# Editing a nanobody against ThiS

Let's begin with a phenylalanine. It sits just ahead of the glycine-rich tail of our target, the sulfur carrier protein ThiS, and a nanobody is modelled against it and the neighbouring strands. Every structure and every verdict on binding here comes from computation, with nothing measured experimentally.

The target: MRLMVNGEEKTLQDVRTVADLLAQFDLPPQRVAVELNQNLVRRANFEQQALSEGDQLEIVTFVGGG

The starting nanobody: QVQLQESGGGLVQAGGSLRLSCTTSGFGSSKKEISWFRQAPGEEREFVGAIITMIGSTDYADSVKGRFTISRDNAKNTFYLQMNSLKTEDTAVYYCAKLKFGATDPNDPSSYYWGQGTQVTVSS

A model of the two together, with the target as the first chain:
Amino acid sequence: MRLMVNGEEKTLQDVRTVADLLAQFDLPPQRVAVELNQNLVRRANFEQQALSEGDQLEIVTFVGGG
Amino acid sequence: QVQLQESGGGLVQAGGSLRLSCTTSGFGSSKKEISWFRQAPGEEREFVGAIITMIGSTDYADSVKGRFTISRDNAKNTFYLQMNSLKTEDTAVYYCAKLKFGATDPNDPSSYYWGQGTQVTVSS
């Protein structure tokens, strides 16, 4: 499956949902915000939110003080 | 890949205000966030604040809370740091930064793309 992630094309195998995508990059769901095709994906929906060929994602890791 | 450029630094009296700008370009990091850091001579870079615009989240270091505000102009791919009630201890080089995709350690400087910095000097 080919996805656009933060403006960069990535070809990924065995990715069906947002949760699958995050797991492949070792991104903890509690530390990221995800926008799929300009729509915010709530963390509670990461496991149910399906991905399709050519989807555009913005993924932000939280940065804290400290 | 990702490029950042700060501007708007200068000399200002204590109690004054200054607005810094960060223009961003390129890809490989999200357009929906920015972080601001600062570094005084002989010290390590210190977190100032961050914004994630897609969720309306802001976070600020305790030393600047209530005085500094981060915002974005979507039309210009520009982020701002509004600094009010400036103190002499705010004197530093200010940097904007973006977290690299996949980075998990916000305390590691190699986790970020950095701008060149802009000097802010607060006189008493």
């Amino acid at each position: 499956m080919r996805l656009m992630v933060n403006g960069e094309e990535k070809t990924l195998q065995d990715v069906r949902t947002v949760a699958d995508l995050l797991a492949q990059f070792d991104l903890p769901p509690q530390r990221v915000a995800v926008e799929l095709n300009q729509n915010l994906v709530r963390r509670a929906n990461f496991e149910q939110q399906a991905l399709s060929e050519g989807d555009q994602l913005e993924i932000v890791t939280f940065v804290g003080g400290g | 890949q990702v490029q950042l450029q700060e501007s708007g630094g200068g000399l200002v009296q204590a109690g004054g205000s200054l607005r810094l700008s960060c223009t961003t370009s390129g890809f490989g990091s999200s357009k929906k966030e920015i972080s601001w850091f600062r570094q005084a001579p002989g010290e390590e870079r210190e977190f100032v604040g961050a914004i994630i615009t897609m969720i309306g989240s802001t976070d600020y270091a305790d030393s600047v809370k209530g005085r500094f505000t981060i915002s974005r102009d979507n039309a210009k791919n520009t982020f701002y740091l509004q600094m009010n009630s400036l103190k002499t201890e705010d004197t530093a080089v200010y940097y904007c930064a973006k977290l690299k995709f996949g980075a998990t350690d916000p305390n590691d400087p190699s986790s970020y793309y950095w701008g060149q910095g802009t000097q802010v000097t607060v006189s008493s």

Numbering runs sequentially along each chain, not by an antibody scheme. Our phenylalanine is the target's Phe62, and the nanobody's binding loops are CDR1, CDR2 and CDR3. Each step edits the best design so far, the incumbent.

## Step 1: G28F and Y112D

G28F with Y112D: a worse predicted binder. In the incumbent, CDR1's Gly28 makes a backbone hydrogen bond with the target's Asn6, while CDR3's Tyr112 only grazes target Val63. The variant cannot be placed reliably. Glycine may allow a backbone shape that phenylalanine resists, but either edit could be responsible.

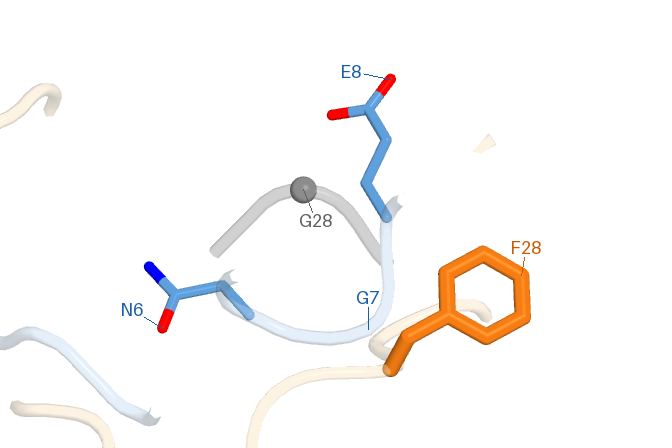
G28F laid onto the earlier pose near target Asn6, Gly7 and Glu8, with the old side chain gray, the new one orange and target residues blue. Each close-up shows one of several predicted models, with close polar atoms joined by dashes; the text counts only contacts that most of the models share.

## Step 2: S57Y, D59S, L99Q and P106Y

Together, S57Y, D59S, L99Q and P106Y probably improve binding, by a large predicted margin. In CDR2, Ser57 has no steady partner, whereas Tyr57 lies against target Phe62 and hydrogen-bonds to the backbone of Val63. The binder's Ser59 gives up aspartate's bond to target Gly65.

In CDR3, Gln99 keeps leucine's contact with target Thr61, loses Val63 and adds a hydrogen bond to Thr61's backbone. Tyr106 rests on target Thr61 and Val63, where proline hardly reaches the surface. An extended stretch of target plausibly welcomes both rings and hydrogen bonds. All four edits enter the new incumbent.

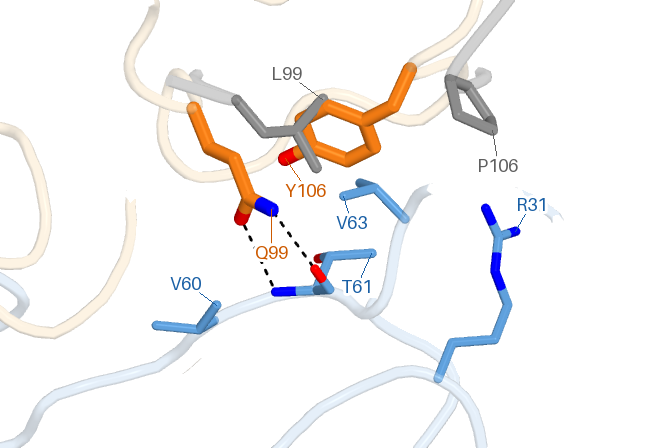
L99Q and P106Y beside target Arg31, Val60, Thr61 and Val63.

## Step 3: G28T, I52N, Q99L and Y106P

Here we model G28T, I52N, Q99L and Y106P, and they appear to impair binding severely. No dependable pose emerges. Besides replacing Gly28 and undoing both CDR3 edits, this puts a polar amide where CDR2's Ile52 covers the target's hydrophobic Val60 and Phe62. The incumbent stays.

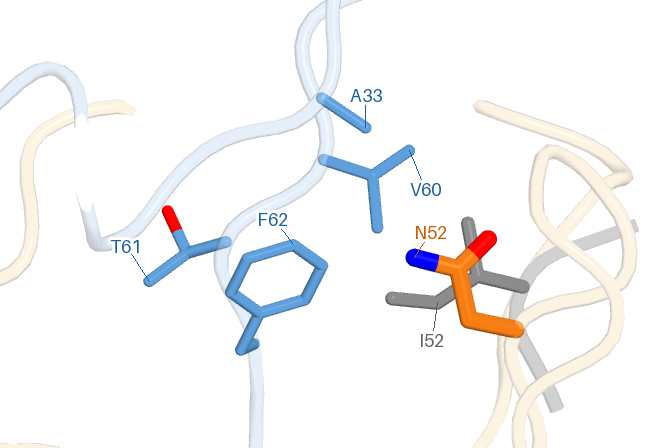
I52N near target Ala33, Val60, Thr61 and Phe62.

## Step 4: G28N, A50L, Y57F and F101P

Set against the incumbent, the G28N, A50L, Y57F and F101P variant is predicted to bind far worse. Its placement is uncertain, so consider what is removed. CDR3's Phe101 nestles among target Val5, Lys10, Phe25, Leu27 and Ile59, a largely hydrophobic patch that proline is unlikely to fill. The binder also loses Gly28 and the Tyr57 hydroxyl, and gains bulk at position 50, near target Val63.

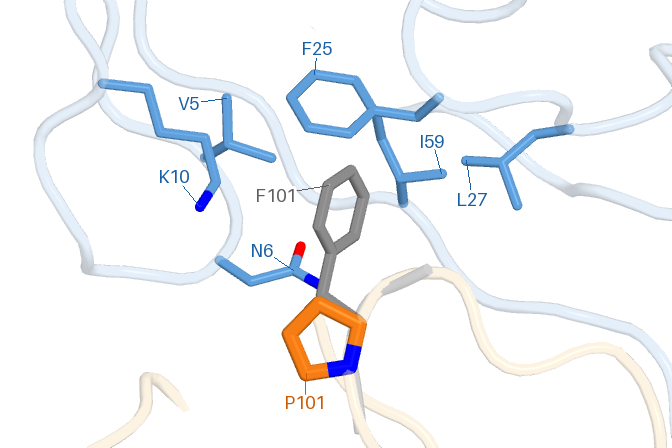
F101P laid onto the earlier pose among target Val5, Phe25, Leu27 and Ile59.

## Step 5: E33D and S59D

Here's the takeaway for E33D and S59D: predicted binding deteriorates. CDR1's residue 33 still meets target Val60. The binder's Asp59 regains its bond to target Gly65, which framework Phe47 also touches, but binder Ser30 slips off target Asn6. Notice that recovering a hydrogen bond need not improve the whole.

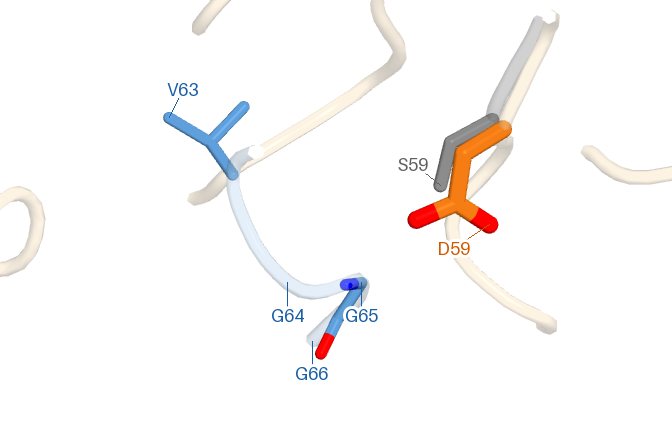
S59D beside the target's tail, Val63 through Gly66.

## Step 6: S30R, E33R, F101H and G102R

S30R, E33R, F101H and G102R: a far worse predicted binder, with no trustworthy pose. Arginines replace the binder's Ser30, which hydrogen-bonds to target Glu58; Glu33, which touches target Val60; and Gly102, near target Leu27. Their bulk and charge could be at fault, as could the more polar ring at 101.

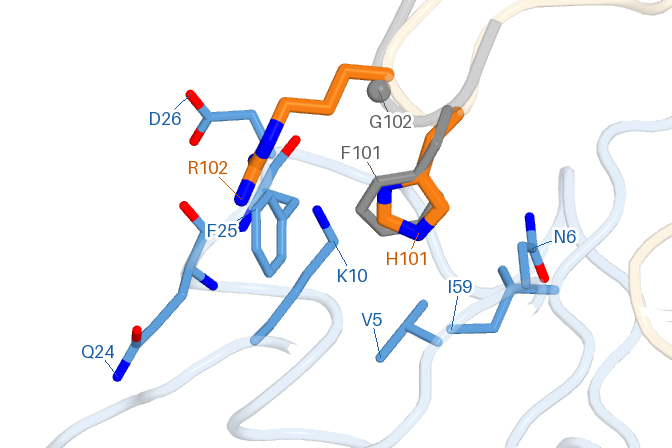
F101H and G102R laid onto the earlier pose near target Val5, Phe25, Asp26 and Ile59.

## Step 7: Y57W and F101V

Y57W with F101V probably impairs binding, and the computed drop is large. The binder's Trp57 covers target Phe62 and Val63 but lacks tyrosine's hydrogen bond. Its Val101 reaches target Val5, Asn6 and Phe25, losing Lys10, Leu27 and Ile59, which suggests an underfilled patch. CDR1 also loses backbone bonds to target Asn6 and Glu58, although binder Tyr113 gains a hydrogen bond to target Glu8.

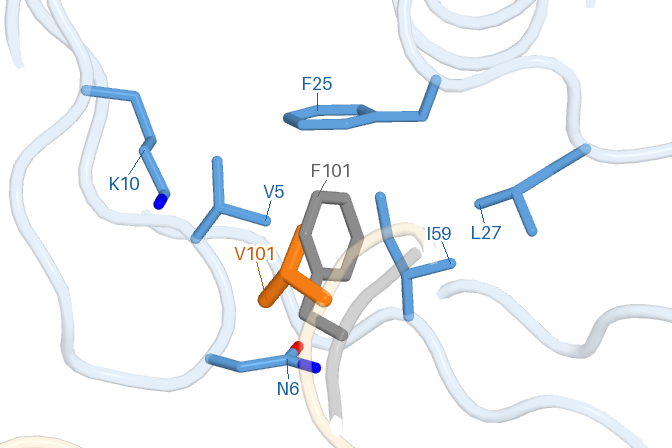
F101V among target Val5, Asn6, Lys10, Phe25, Leu27 and Ile59.

## Step 8: S29Y and M54I

Now we model S29Y and M54I, which appear to enhance binding. CDR1's Tyr29 keeps serine's backbone bond to target Asn6. CDR2's Ile54 holds methionine's contacts with target Ala33, Glu35, Glu58 and Val60, dropping Val34. Backbone bonds from binder Gly28 to target Asn6 and binder Lys31 to target Glu58 disappear. The contacts don't explain the gain, but both edits join the incumbent.

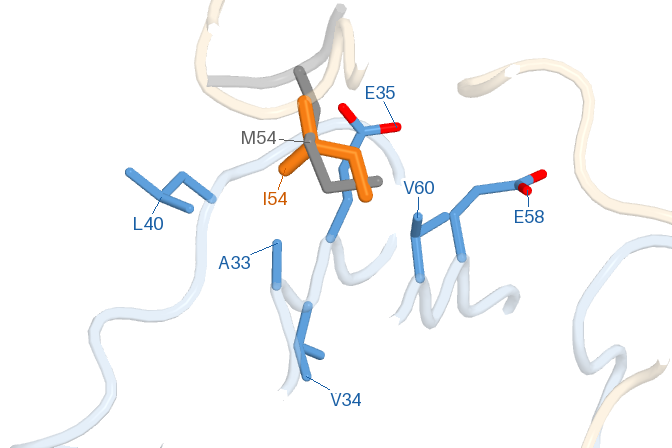
M54I beside target Ala33, Val34, Glu35, Glu58 and Val60.

## Step 9: S59L and G102Y

Compared with that incumbent, the S59L and G102Y variant is judged far worse in predicted binding. Where serine skims the tail, the binder's Leu59 settles on target Gly64, and framework Phe47 loses that same contact, perhaps crowded out. CDR3's Tyr102 merely brushes target Phe25, adding bulk for little return.

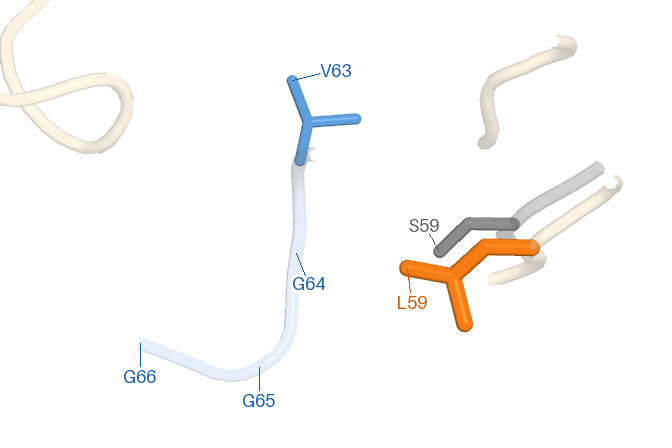
S59L alongside target Val63, Gly64, Gly65 and Gly66.

## Step 10: Y106P

The takeaway for Y106P is that modelled binding weakens. Proline still meets target Val63 but loses Thr61. This lone reversal shows that the binder's Tyr106 contributes in its own right, probably because its ring spans both residues. We keep the tyrosine.

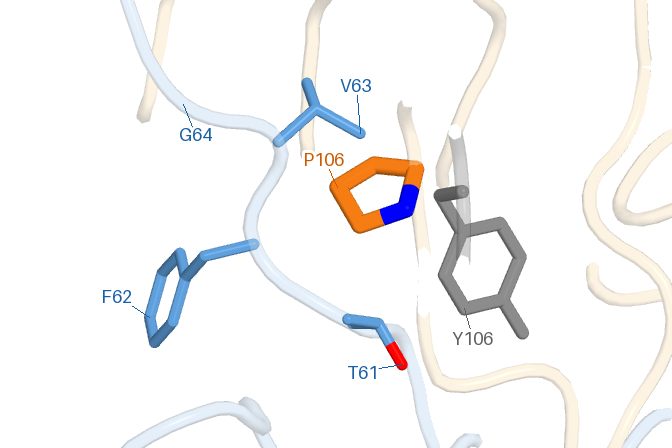
Y106P near target Thr61, Phe62, Val63 and Gly64.

## Step 11: S30H, K32D, A103K and T104W

S30H, K32D, A103K and T104W: a much poorer binder, by prediction. CDR1's Lys32 forms a salt bridge with target Glu35; aspartate removes it and brings negative charge toward target Glu58, a likely penalty. The binder's His30 bonds to Glu58 through backbone, Lys103 finds no partner, and Trp104 gains target Leu27. Meanwhile, binder Tyr29 trades its backbone bond for packing, and Ile54 loses target Glu58 and Val60.

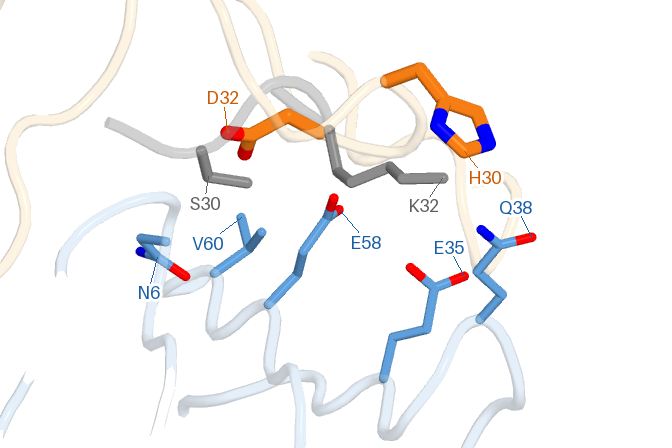
K32D and S30H near target Asn6, Glu35 and Glu58.

## Step 12: G28T, S30G, K32S and I52V

G28T, S30G, K32S and I52V probably impair binding, with a steep predicted fall. The model cannot settle on a pose. The edits remove the CDR1 side chains that engage target Glu58 and Glu35, shorten the one covering Val60 and Phe62, and replace binder Gly28, now backbone-bonded to target Gly7. We cannot separate their effects.

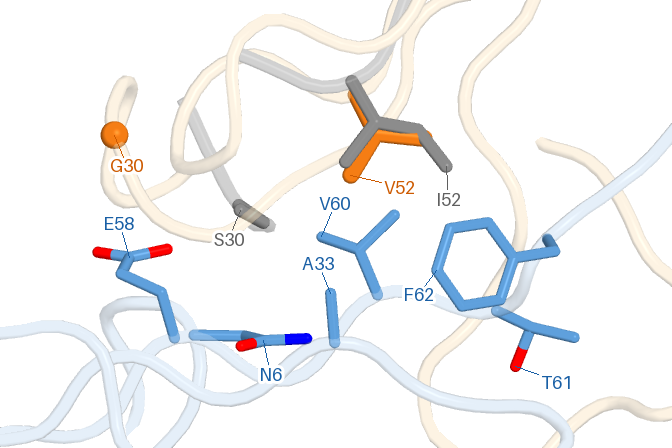
I52V and S30G laid onto the earlier pose near target Asn6, Glu58, Val60 and Phe62.

## Step 13: G28R and G102E

What we model here is G28R with G102E, and it appears to hurt binding greatly. The binder's Arg28 gains a salt bridge with target Glu8 but loses glycine's backbone bond to Gly7. Its Glu102 presses a charged side chain against target Phe25, where glycine only skirts Leu27. Either cost might outweigh the new bridge.

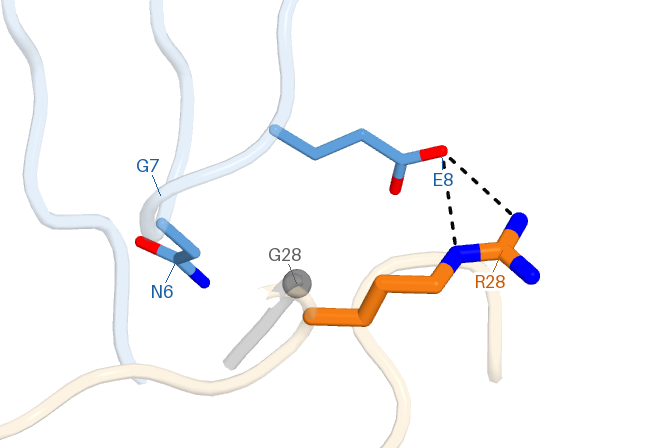
G28R beside target Asn6, Gly7 and Glu8.

## Step 14: S35G

Weighed against the incumbent, the S35G variant has far worse computed binding. The binder's Ser35 scarcely reaches target Val63, yet without it no reliable pose is found. Direct contacts don't account for this; perhaps serine supports the nanobody's own structure at the base of CDR1.

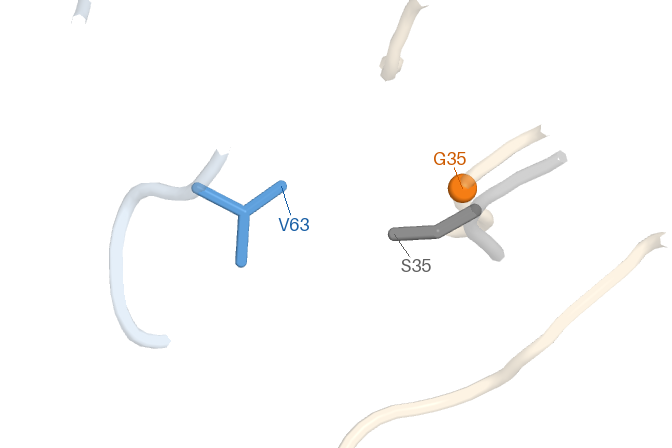
S35G near target Val63.

## Step 15: I55V

Here's the takeaway for I55V: predicted binding improves. CDR2's Val55 keeps isoleucine's contacts with target Leu40 and Phe62 and adds Ala33. A smaller branched side chain may let the loop sit closer. This becomes the incumbent.

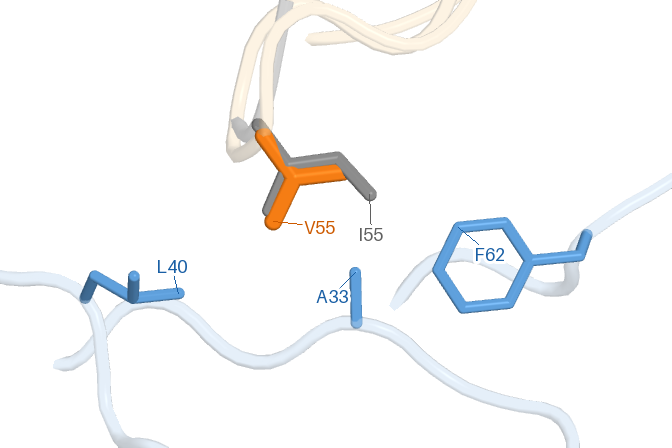
I55V among target Ala33, Leu40 and Phe62.

## Step 16: G28A, S59G, F101H and Y106R

G28A, S59G, F101H and Y106R: a far weaker binder in the prediction, without a credible pose. The binder gives up Tyr106 over target Thr61 and Val63, and again offers histidine to the hydrophobic patch around target Phe25. Altered backbone flexibility at binder positions 28 and 59 may also matter.

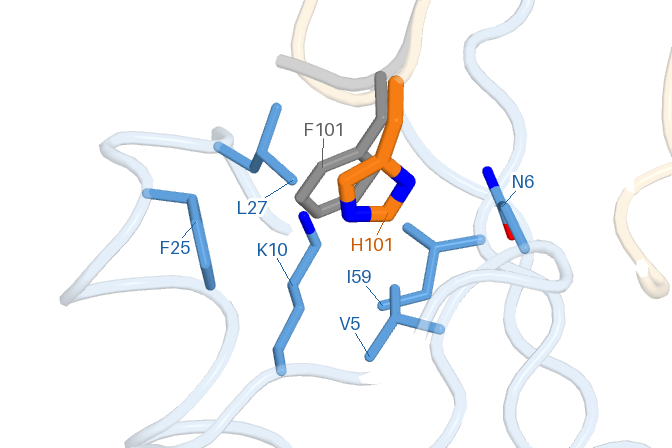
F101H laid onto the earlier pose among target Val5, Phe25, Leu27 and Ile59.

## What ThiS wants from a binder

The best design comes from step 15. It carries S29Y, M54I, I55V, S57Y, D59S, L99Q and P106Y, has a confidently modelled interface, and is predicted to bind far better than the start.

Its sequence: QVQLQESGGGLVQAGGSLRLSCTTSGFGYSKKEISWFRQAPGEEREFVGAIITIVGYTSYADSVKGRFTISRDNAKNTFYLQMNSLKTEDTAVYYCAKQKFGATDYNDPSSYYWGQGTQVTVSS

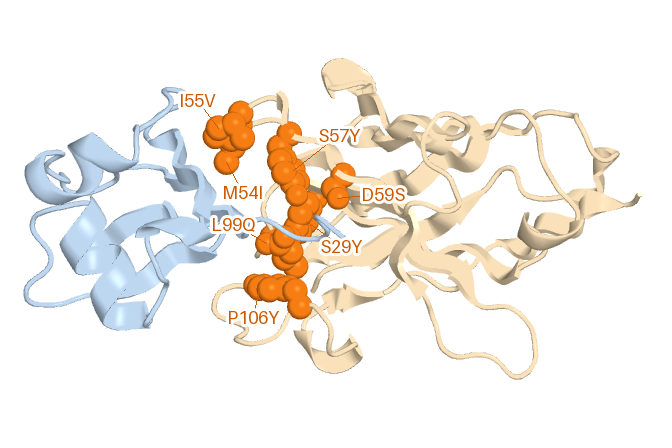
The final complex, with the target pale blue, the binder pale orange and side chains that differ from the start as orange spheres.

So we return to the target's Phe62. The predictions favor covering it and the adjacent strands with branched hydrophobic residues: the binder's Ile52, Ile54 and Val55. They favor Tyr57 and Gln99 for hydrogen bonds to the nearby target backbone, and Tyr106 across target Thr61 and Val63. Of the retained edits, only I55V and P106Y have support in isolation.

Elsewhere, the favored binder sets Phe101 into the hydrophobic patch around target Phe25, answers target Glu35 and Glu58 with positive Lys32 and small, polar Ser30, and pairs the backbone of Gly28 and Tyr29 with target Gly7 and Asn6.

On the binder, the predictions argue against glycine at 35. With less certainty, because these edits come in groups, they also discourage replacing Gly28 or Phe101, putting an acid at 32, and enlarging Ser59 or Gly102.